The target is a nuclear transport factor 2 family protein from Actinomycetes, possibly one domain of it, and the binder is a nanobody; both are numbered sequentially along the chains shown.

Target sequence: MSNDNIILRGAASDALSGWTDLWNGELAKAEAICTPDVRIHFGGRTIGEAGDQVSTPSDLAGLIATFRATRPGLLYRVVEAYATADWGYSVWDATMGELHVGGIDTFHFTDGRIAHVYSVTAERPMSTSRRPPGGPG

Starting binder sequence: QVQLVESGGGLVQPGGSLRLSCAASGSDIRFNTMGWYRQAPGEQRESVASMTAGGTTNYADSVKGRFTISRDNAKNTVALQMNSLKPEDTAVYYCHARDDIRGLGVDYWGQGTQVTVSS

The predicted pose of the binder on its target:
């Protein structure tokens, strides 16, 4: 299936790219890519309650800033992503030194902005290291 | 820089009460699970009480009904009210914070405050 006709609409594609930038510390992206009443739901009983405190892009930026404050070198990378005009997903990895985990986010968009996110963090990377070996020419 | 600073420890007789306080700086505790741990000499550090960002509490069986964790997000503090104290509660009490909102969870610890319950 070709993903260039569905995934890469301007606003939704920009929002998914901005989401990764935001979690990597570009905090101004929260206002730029989210609706004013954005919601995020983390999987897991304890983590989910932290996400429930978010009701604005400013809350989201604050949560991310707090999270990053003690994680120097934390880096998120997209493993796979797909979006339409009104929903999408991102499979991601996070690294900090030798620590490596991953997760999955799903998105609902309103007018190209992120309105609602479900996020699940796994205990190991999603990238599994199954990429094909680099072949000689 | 995140810092957690405990206060309120001391010497108290059995049946008495103490209130511990933990002031946090460099982090907004609104988004953290906050807790209290304790460690007696020769023992492993054990969880005493915790409170999630949404207010859900959990207590060790040995303290249920006697201890109450609370937080004040505006002051960025968490407290432990300890009633009906027993000699077995003697320990160094540590404030604890954790976030792992999106993986790679990190624990923060205070320096600890001594609580001694003796007759």
């Amino acid at each position: 299936m070709s993903n260039d006709n569905i995934i890469l609409r301007g606003a939704a594609s920009d929002a998914l790219s901005g989401w990764t930038d935001l979690w990597n510390g570009e905090l101004a992206k929260a206002e730029a890519i989210c609706t004013p009443d954005v919601r995020i739901h983390f999987g897991g009983r304890t983590i989910g309650e932290a996400g429930d405190q978010v009701s604005t892009p400013s809350d989201l930026a604050g949560l991310i800033a707090t999270f990053r404050a003690t994680r120097p070198g934390l880096l998120y990378r997209v493993v796979e992503a797909y979006a339409t005009a009104d929903w999408g997903y991102s499979v991601w990895d996070a690294t900090m030194g030798e620590l490596h985990v991953g997760g999955i986010d799903t998105f609902h968009f309103t007018d190209g902005r992120i309105a609602h996110v479900y996020s699940v963090t796994a205990e190991r990377p999603m990238s599994t290291s199954r990429r094909p070996p680099g072949g000689p020419g | 820089q995140v810092q957690l600073v405990e206060s309120g420890g001391g010497l108290v007789q059995p049946g008495g009460s103490l209130r511990l306080s933990c002031a946090a700086s460099g982090s907004d505790i609104r988004f953290n699970t906050m807790g209290w741990y304790r460690q007696a000499p020769g023992e492993q550090r054990e969880s005493v009480a915790s409170m999630t960002a949404g207010g859900t509490t959990n207590y060790a069986d040995s303290v249920k009904g006697r201890f109450t964790i609370s937080r004040d997000n505006a002051k960025n503090t968490v407290a432990l009210q300890m009633n009906s104290l027993k000699p077995e509660d003697t320990a160094v009490y540590y404030c604890h914070a954790r976030d792992d909102i999106r993986g790679l969870g990190v624990d923060y610890w205070g320096q600890g405050t001594q609580v001694t319950v003796s007759s």

Every statement about binding here rests on a computed judgement of a modelled interface, and neither the structures nor the outcomes were measured.

The first step was Gly105Tyr, in the third binding loop (CDR3) of the nanobody. The glycine made only slight contact with the target's Arg71. In this model, the mutation appeared to leave the binder much worse at binding the target, so the parent sequence stayed as it was. The tyrosine could not be placed with confidence, so there were no new contacts to read. A likely reason is size: a large aromatic ring replaced a residue with no side chain, at a point already close to the target.

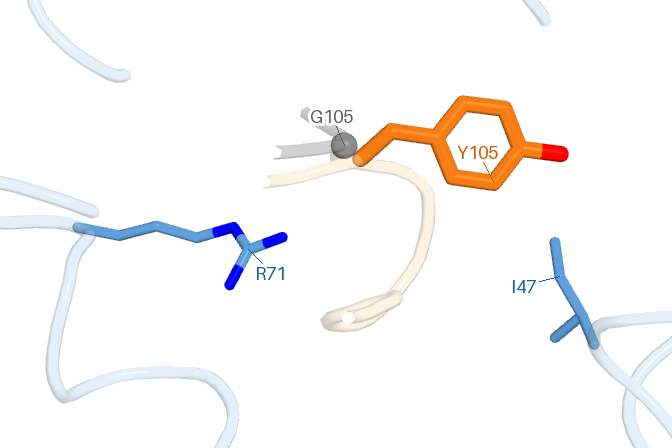
Gly105Tyr on the binder, laid onto the earlier design's pose, with the old side chain in gray, the new one in orange and target residues Ile47 and Arg71 in blue. In every panel, a dashed line is a polar contact in that particular model; some don't hold up in repeat predictions, and the text doesn't count them.

Next door in CDR3, the second step was Val106Gln. The valine lay against Arg71, which sits in a loop of the target. Binding to the target was what was examined for this variant, and the predicted result was a gain over the running best, so Gln106 was carried forward. The glutamine still rested on Arg71, while the binder's Arg102 lost its packing against the target's Phe67. The listed contacts hardly account for the gain, though a polar side chain may simply suit a charged, exposed neighbor better than a greasy one.

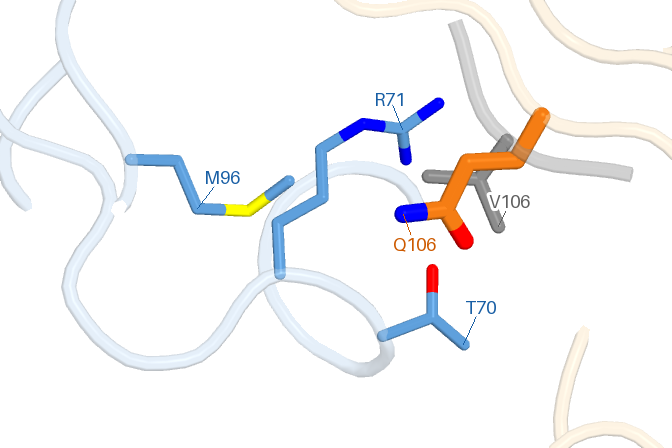
Val106Gln on the binder, with target residues Thr70, Arg71 and Met96.

The third step paired two mutations, Asp28Thr + Asp100Met. Asp28, in the first loop (CDR1), packed on the target's Thr66, and Asp100, in CDR3, packed on Ile47; both target residues lie in helices. When introduced into this binder, the pair was predicted to impair binding to the target severely, and the parent sequence was kept. Neither new side chain had a trustworthy position. Because the two changes came together, the loss cannot be assigned to either one.

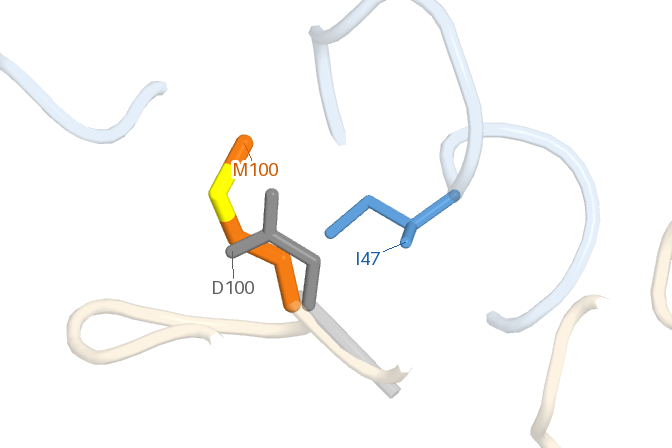
Asp100Met on the binder, near target residue Ile47.

The fourth step was Asp99Glu in CDR3. Asp99 formed a salt bridge with the target's Arg71. Owing to this mutation, the complex was predicted to weaken greatly, and Asp99 was retained. No reliable placement emerged for the glutamate. Since the negative charge was conserved, the extra length of the side chain is the likelier problem.

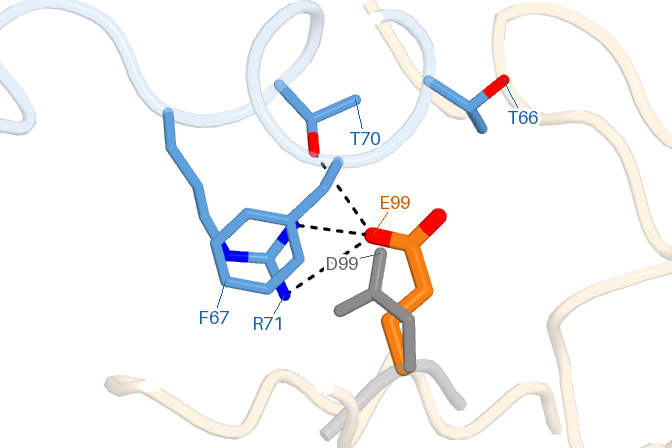
Asp99Glu on the binder, with target residues Thr66, Phe67, Thr70 and Arg71.

The fifth step was Ile101Tyr, also in CDR3. The isoleucine sat in a greasy patch of the target, against Phe42, Leu63 and Phe67. Now, when it came to this mutation, predicted binding to the target got better, and Tyr101 joined the parent sequence. The tyrosine kept those three neighbors, added Ala50, and its side chain hydrogen-bonded to the backbone of Leu63. Elsewhere, Arg102 regained Phe67 and Gln106 gained hydrogen bonds to Thr70, while Thr52 of the binder no longer packed on the target's Glu49. The probable advantage of tyrosine is that it offers an aromatic face to the patch and a polar group to the backbone beside it.

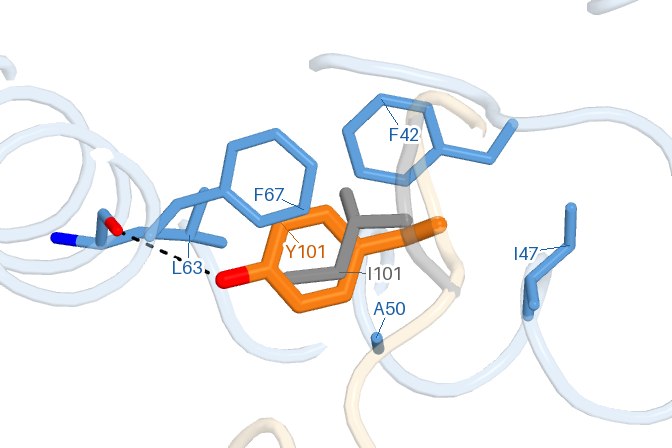
Ile101Tyr on the binder, with target residues Phe42, Ile47, Ala50, Leu63 and Phe67.

The sixth step returned to position 99 with Asp99Thr. In the parent sequence the aspartate held Arg71 twice, through a salt bridge and through a backbone hydrogen bond. The model suggested that this mutation left affinity for the target much higher than before, and Thr99 was carried forward. The backbone hydrogen bond survived, and a side-chain hydrogen bond to Arg71 took the place of the salt bridge. In the first loop, Phe31 now reached Gly62 and the backbone of Asp28 bonded to Thr66; the framework residue Val2 also picked up Ala69. Against that, the hydrogen bonds from Gln106 and Tyr108 to Thr70 disappeared. One inference that fits both variants tried here is that the spot prefers a compact side chain able to hydrogen-bond, and that a full charge is not needed.

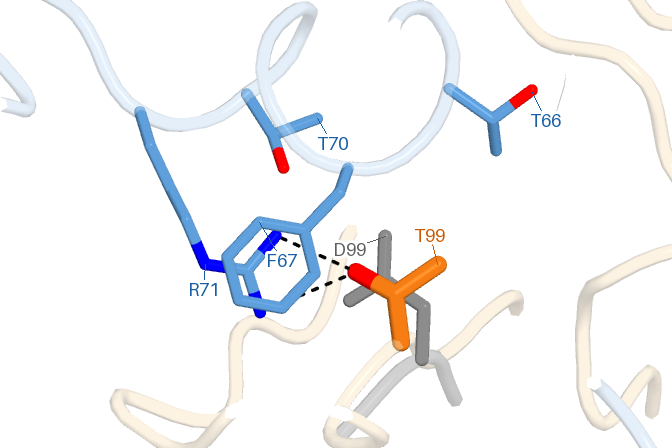
Asp99Thr on the binder, with target residues Thr66, Phe67, Thr70 and Arg71.

The seventh step combined Asp100Glu + Tyr101Pro. Asp100 only grazed Ile47, Phe67 and Arg71, whereas Tyr101 packed on Phe42, Ala50, Leu63 and Phe67 and hydrogen-bonded to the backbone of the last two. In this model, the pair appeared to leave the binder much worse at binding the target, and it was dropped. Glu100 packed on Ile47, and Pro101 still met Phe42, Leu63 and Phe67 but made no hydrogen bonds. Arg30, Ala53 and Arg102 each lost a packing contact as well. Proline has no polar side-chain group to replace the tyrosine's, which may have contributed, but the two mutations were not separated.

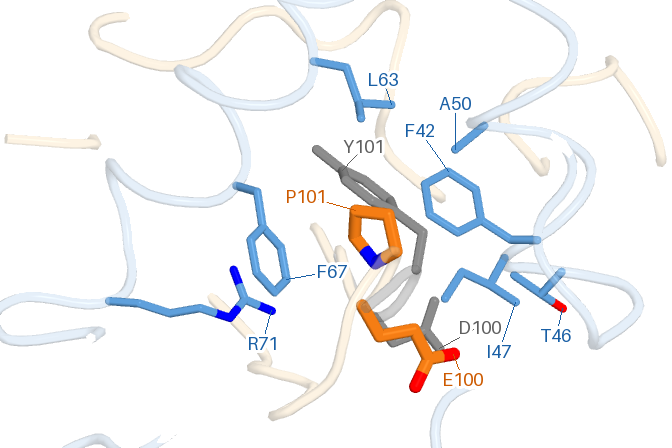
Asp100Glu + Tyr101Pro on the binder, with target residues Phe42, Thr46, Ile47, Ala50, Leu63, Phe67 and Arg71.

The eighth step was Asp28Asn in CDR1, where the aspartate's backbone hydrogen-bonded to Thr66. Binding to the target was examined for this variant too, and the predicted result was a heavy loss relative to the running best; Asp28 stayed. The asparagine merely brushed Thr66, without the hydrogen bond, and nearby Arg30 exchanged its packing on the target's Gln53 for a hydrogen bond to that residue's backbone. Asparagine is close to aspartate in size but uncharged, so the negative charge may matter here, perhaps indirectly, as the lost bond had come from the backbone.

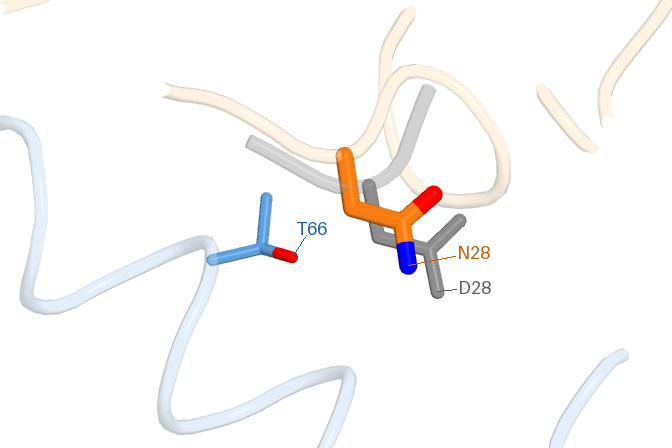
Asp28Asn on the binder, near target residue Thr66.

The ninth step was Arg102Ile, in the middle of CDR3. This arginine packed among Trp23, Phe42, Phe67, Tyr76 and Trp92 of the target, formed a salt bridge with Asp105 and hydrogen-bonded to Ser119. When introduced into this binder, the mutation was predicted to impair binding to the target badly, and the arginine was kept. Ile102 packed only on Glu123, away from all its former partners. The plain inference is that isoleucine cannot answer the buried-side acid Asp105, whatever its appeal to the surrounding aromatics.

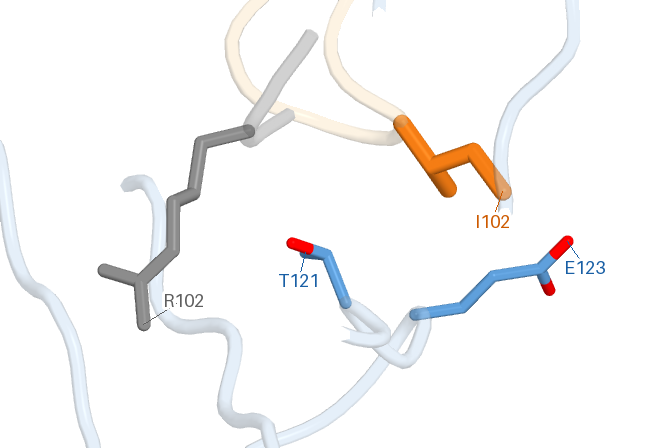
Arg102Ile, with the old binder laid onto the new pose and target residues Thr121 and Glu123 drawn.

The tenth step joined Ala53Ser + Tyr108Thr. Ala53, in the second loop (CDR2), packed on Glu49 and Ala50 and made a backbone hydrogen bond to Gln53 of the target; Tyr108, at the end of CDR3, packed on Thr70. Owing to the pair, the complex was predicted to strengthen, and both mutations entered the parent sequence. Yet Ser53 kept only the backbone hydrogen bond, and Thr108 made little more than a glancing contact with Thr70. The contacts do not explain the gain, nor do they show which mutation supplied it.

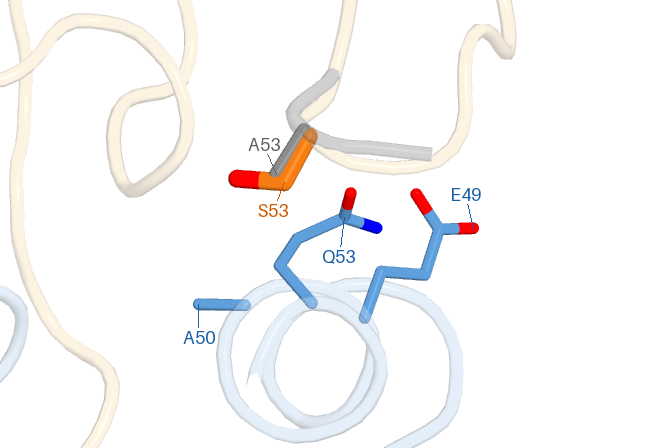
Ala53Ser on the binder, with target residues Glu49, Ala50 and Gln53.

The eleventh step was Phe31Leu in CDR1. The phenylalanine packed across Gln53, Gly62, Leu63 and Thr66, on the target's helices. Now, when it came to this mutation, predicted binding to the target got much worse, and Phe31 remained. The leucine had no dependable position. It is greasy too, so the loss probably reflects its smaller size and missing aromatic ring.

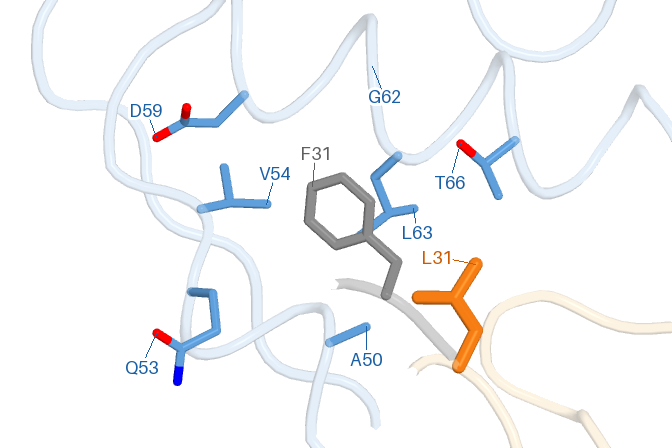
Phe31Leu on the binder, with target residues Ala50, Gln53, Val54, Asp59, Gly62, Leu63 and Thr66.

The twelfth step was Leu104Arg in CDR3. The leucine packed on Met96, Leu99 and Val101, on the target's strands, while its backbone hydrogen-bonded to Arg71. The model suggested that this mutation left affinity for the target far lower than before, and the parent sequence was unchanged. Arg104 retained only Leu99, and the backbone bond was gone. A positive charge most likely sits poorly among such nonpolar side chains.

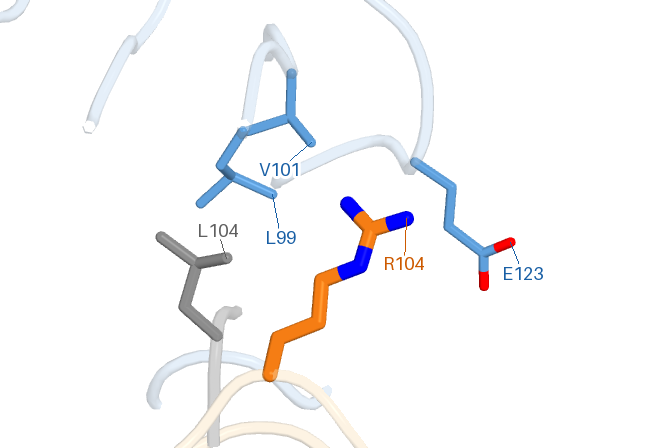
Leu104Arg, with the old binder laid onto the new pose and target residues Leu99, Val101 and Glu123 drawn.

The thirteenth step was Gly103Phe, between Arg102 and Leu104. The glycine lightly touched Phe67, Arg71 and Thr121. In this model, the mutation appeared to leave the binder much worse at binding the target, and Gly103 was kept. The phenylalanine actually gained wide packing, over Phe67, Arg71, Leu74 and several strand residues including Met96, Leu99 and Val101. Meanwhile Tyr101 lost its hydrogen bond to the backbone of Phe67, and Gln106 its packing on Thr70. More contact was therefore not better; the bulk probably disturbed its neighbors.

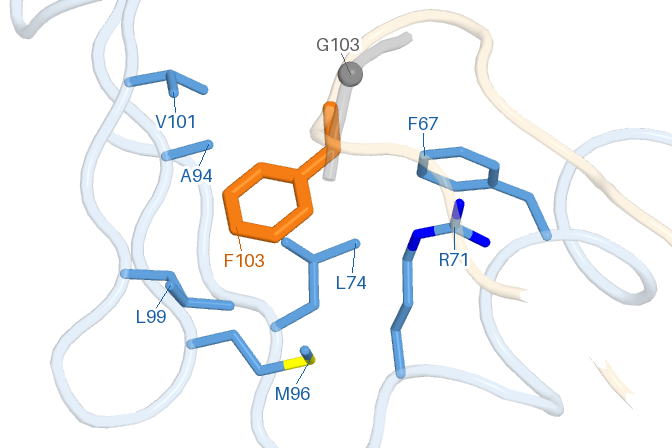
Gly103Phe on the binder, with target residues Phe67, Arg71, Leu74, Ala94, Met96, Leu99 and Val101.

The fourteenth step was Gly55Lys in CDR2, where the glycine came only loosely near Glu49. Binding to the target was examined for this variant, and the predicted result was parity with the running best, so the parent sequence did not change. The lysine came no closer to Glu49 than the glycine had. Opposite charges offer little if the side chains do not meet.

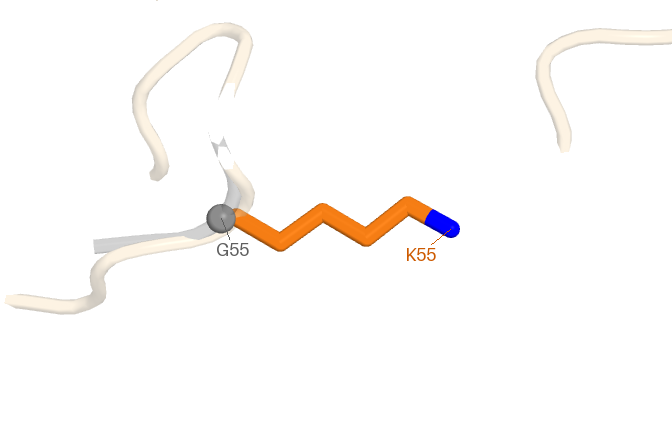
Gly55Lys on the binder, with no target residue close enough to be drawn.

The fifteenth step was Tyr101Leu. The tyrosine still held Phe42, Ala50, Leu63 and Phe67, with its hydrogen bonds to the backbone of Leu63 and Phe67. When introduced into this binder, the mutation was predicted to impair binding to the target severely, and Tyr101 stayed. Leu101 packed only on Ile47 and Phe67, and both hydrogen bonds vanished. Leucine is nonpolar and lacks the ring, so it could replace neither half of the tyrosine's role.

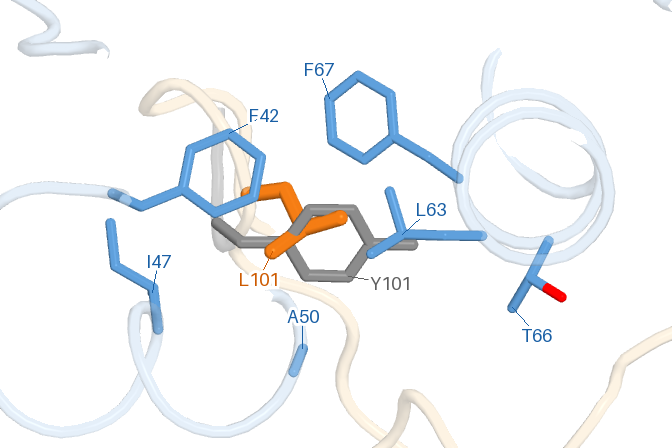
Tyr101Leu on the binder, with target residues Phe42, Ile47, Ala50, Leu63, Thr66 and Phe67.

The sixteenth step was Thr56Asn in CDR2, where the threonine hydrogen-bonded to Glu49. Even with this mutation, the complex was predicted to stay intact as before, and the parent sequence was retained. The asparagine made the same hydrogen bond. Both side chains are small and polar, which probably explains why they were interchangeable.

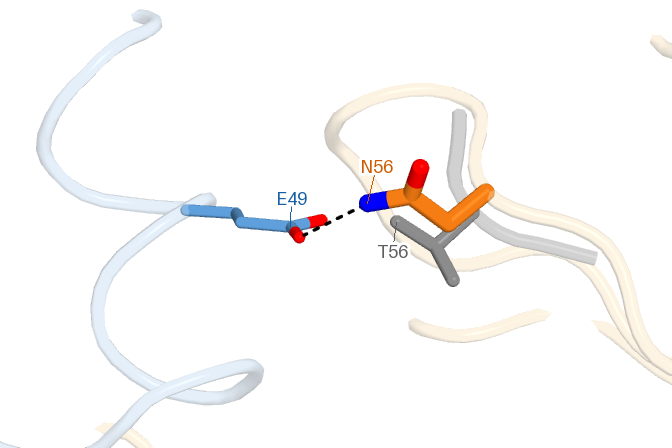
Thr56Asn on the binder, near target residue Glu49.

The seventeenth step paired Tyr101Phe + Gln106Val. Tyr101 had the packing and hydrogen bonds already described, and Gln106 lay on Thr70 and Arg71. Now, when it came to this pair, predicted binding to the target got far worse, and neither mutation was kept. Phe101 packed on Trp23 and Phe67 and had lost its hydrogen bonds, while Val106 touched the same residues as the glutamine. The missing hydroxyl of tyrosine is a reasonable suspect, though the pairing leaves the share of each mutation open.

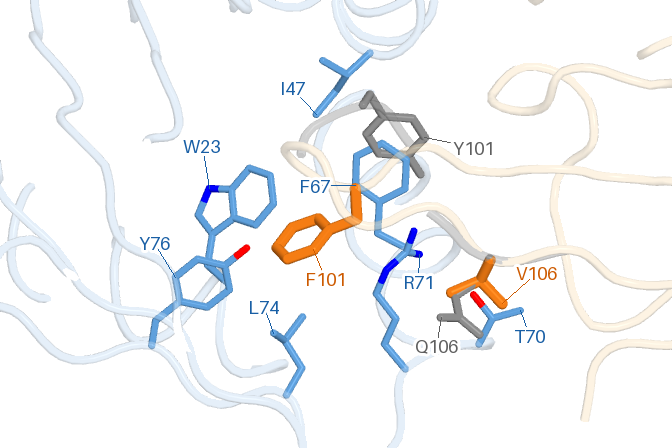
Tyr101Phe + Gln106Val, with the old binder laid onto the new pose and target residues Trp23, Ile47, Phe67, Thr70, Arg71, Leu74 and Tyr76 drawn.

The eighteenth step was Gly103Val, at the glycine that only skimmed Phe67, Arg71 and Thr121. The model suggested that this mutation left affinity for the target much lower than before, and Gly103 was kept. The valine packed on Leu74, Leu99 and Val101, but Leu104 lost its own packing on Val101 and Thr52 lost Thr46. Even a modest side chain seems to have crowded this position.

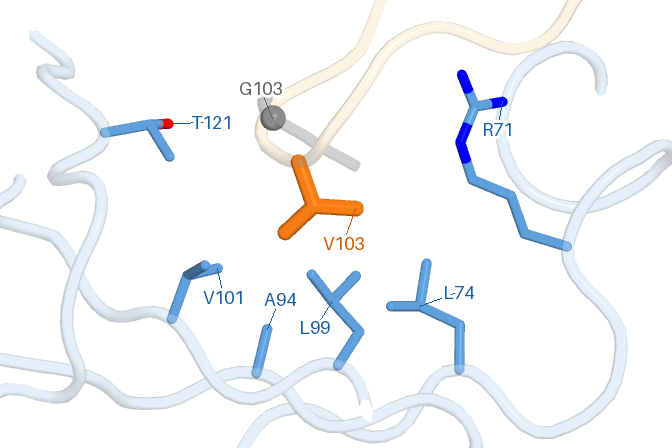
Gly103Val on the binder, with target residues Arg71, Leu74, Ala94, Leu99, Val101 and Thr121.

The best design was therefore the parent sequence left by the tenth step, carrying Ala53Ser + Asp99Thr + Ile101Tyr + Val106Gln + Tyr108Thr, and its predicted binding was far better than that of the starting binder.

Best binder sequence: QVQLVESGGGLVQPGGSLRLSCAASGSDIRFNTMGWYRQAPGEQRESVASMTSGGTTNYADSVKGRFTISRDNAKNTVALQMNSLKPEDTAVYYCHARTDYRGLGQDTWGQGTQVTVSS

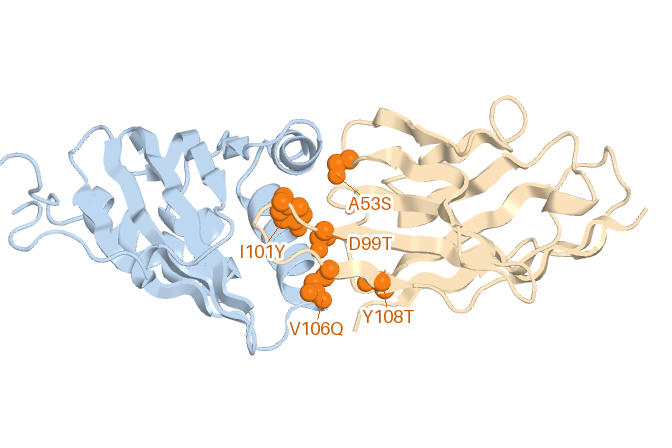
The whole complex of the best design, with the target in pale blue, the binder in pale orange and the side chains that differ from the start as orange spheres.

Taken together, the predictions favored a binder that fills this target's greasy surface while meeting its few polar points. CDR3 carried most of the interface. Position 102 called for arginine, which lay among aromatic residues and paired with Asp105; isoleucine did not substitute. Position 101 favored tyrosine, for its ring and its hydrogen bonds to the target's backbone: isoleucine was weaker and leucine much weaker, while proline and phenylalanine failed only in company with other mutations. Position 104 needed a nonpolar side chain such as leucine, and not a charged one. Position 99, facing Arg71, did best with compact, polar threonine, ahead of aspartate and well ahead of the longer glutamate. Glutamine at 106 was a gain over valine when tested alone.

In CDR1, Phe31 was best left aromatic and Asp28 best left acidic, since even leucine and asparagine were costly. CDR2 was more forgiving: threonine and asparagine served equally at 56, and lysine at 55 brought nothing. The benefit of Ser53 with Thr108 belongs to the pair until each is tried alone, and Asp100 was changed only alongside other mutations, so its own needs remain unclear. What the predictions most clearly advised against was adding bulk at Gly103 or Gly105, even where it brought new contacts, and removing the charge at Arg102.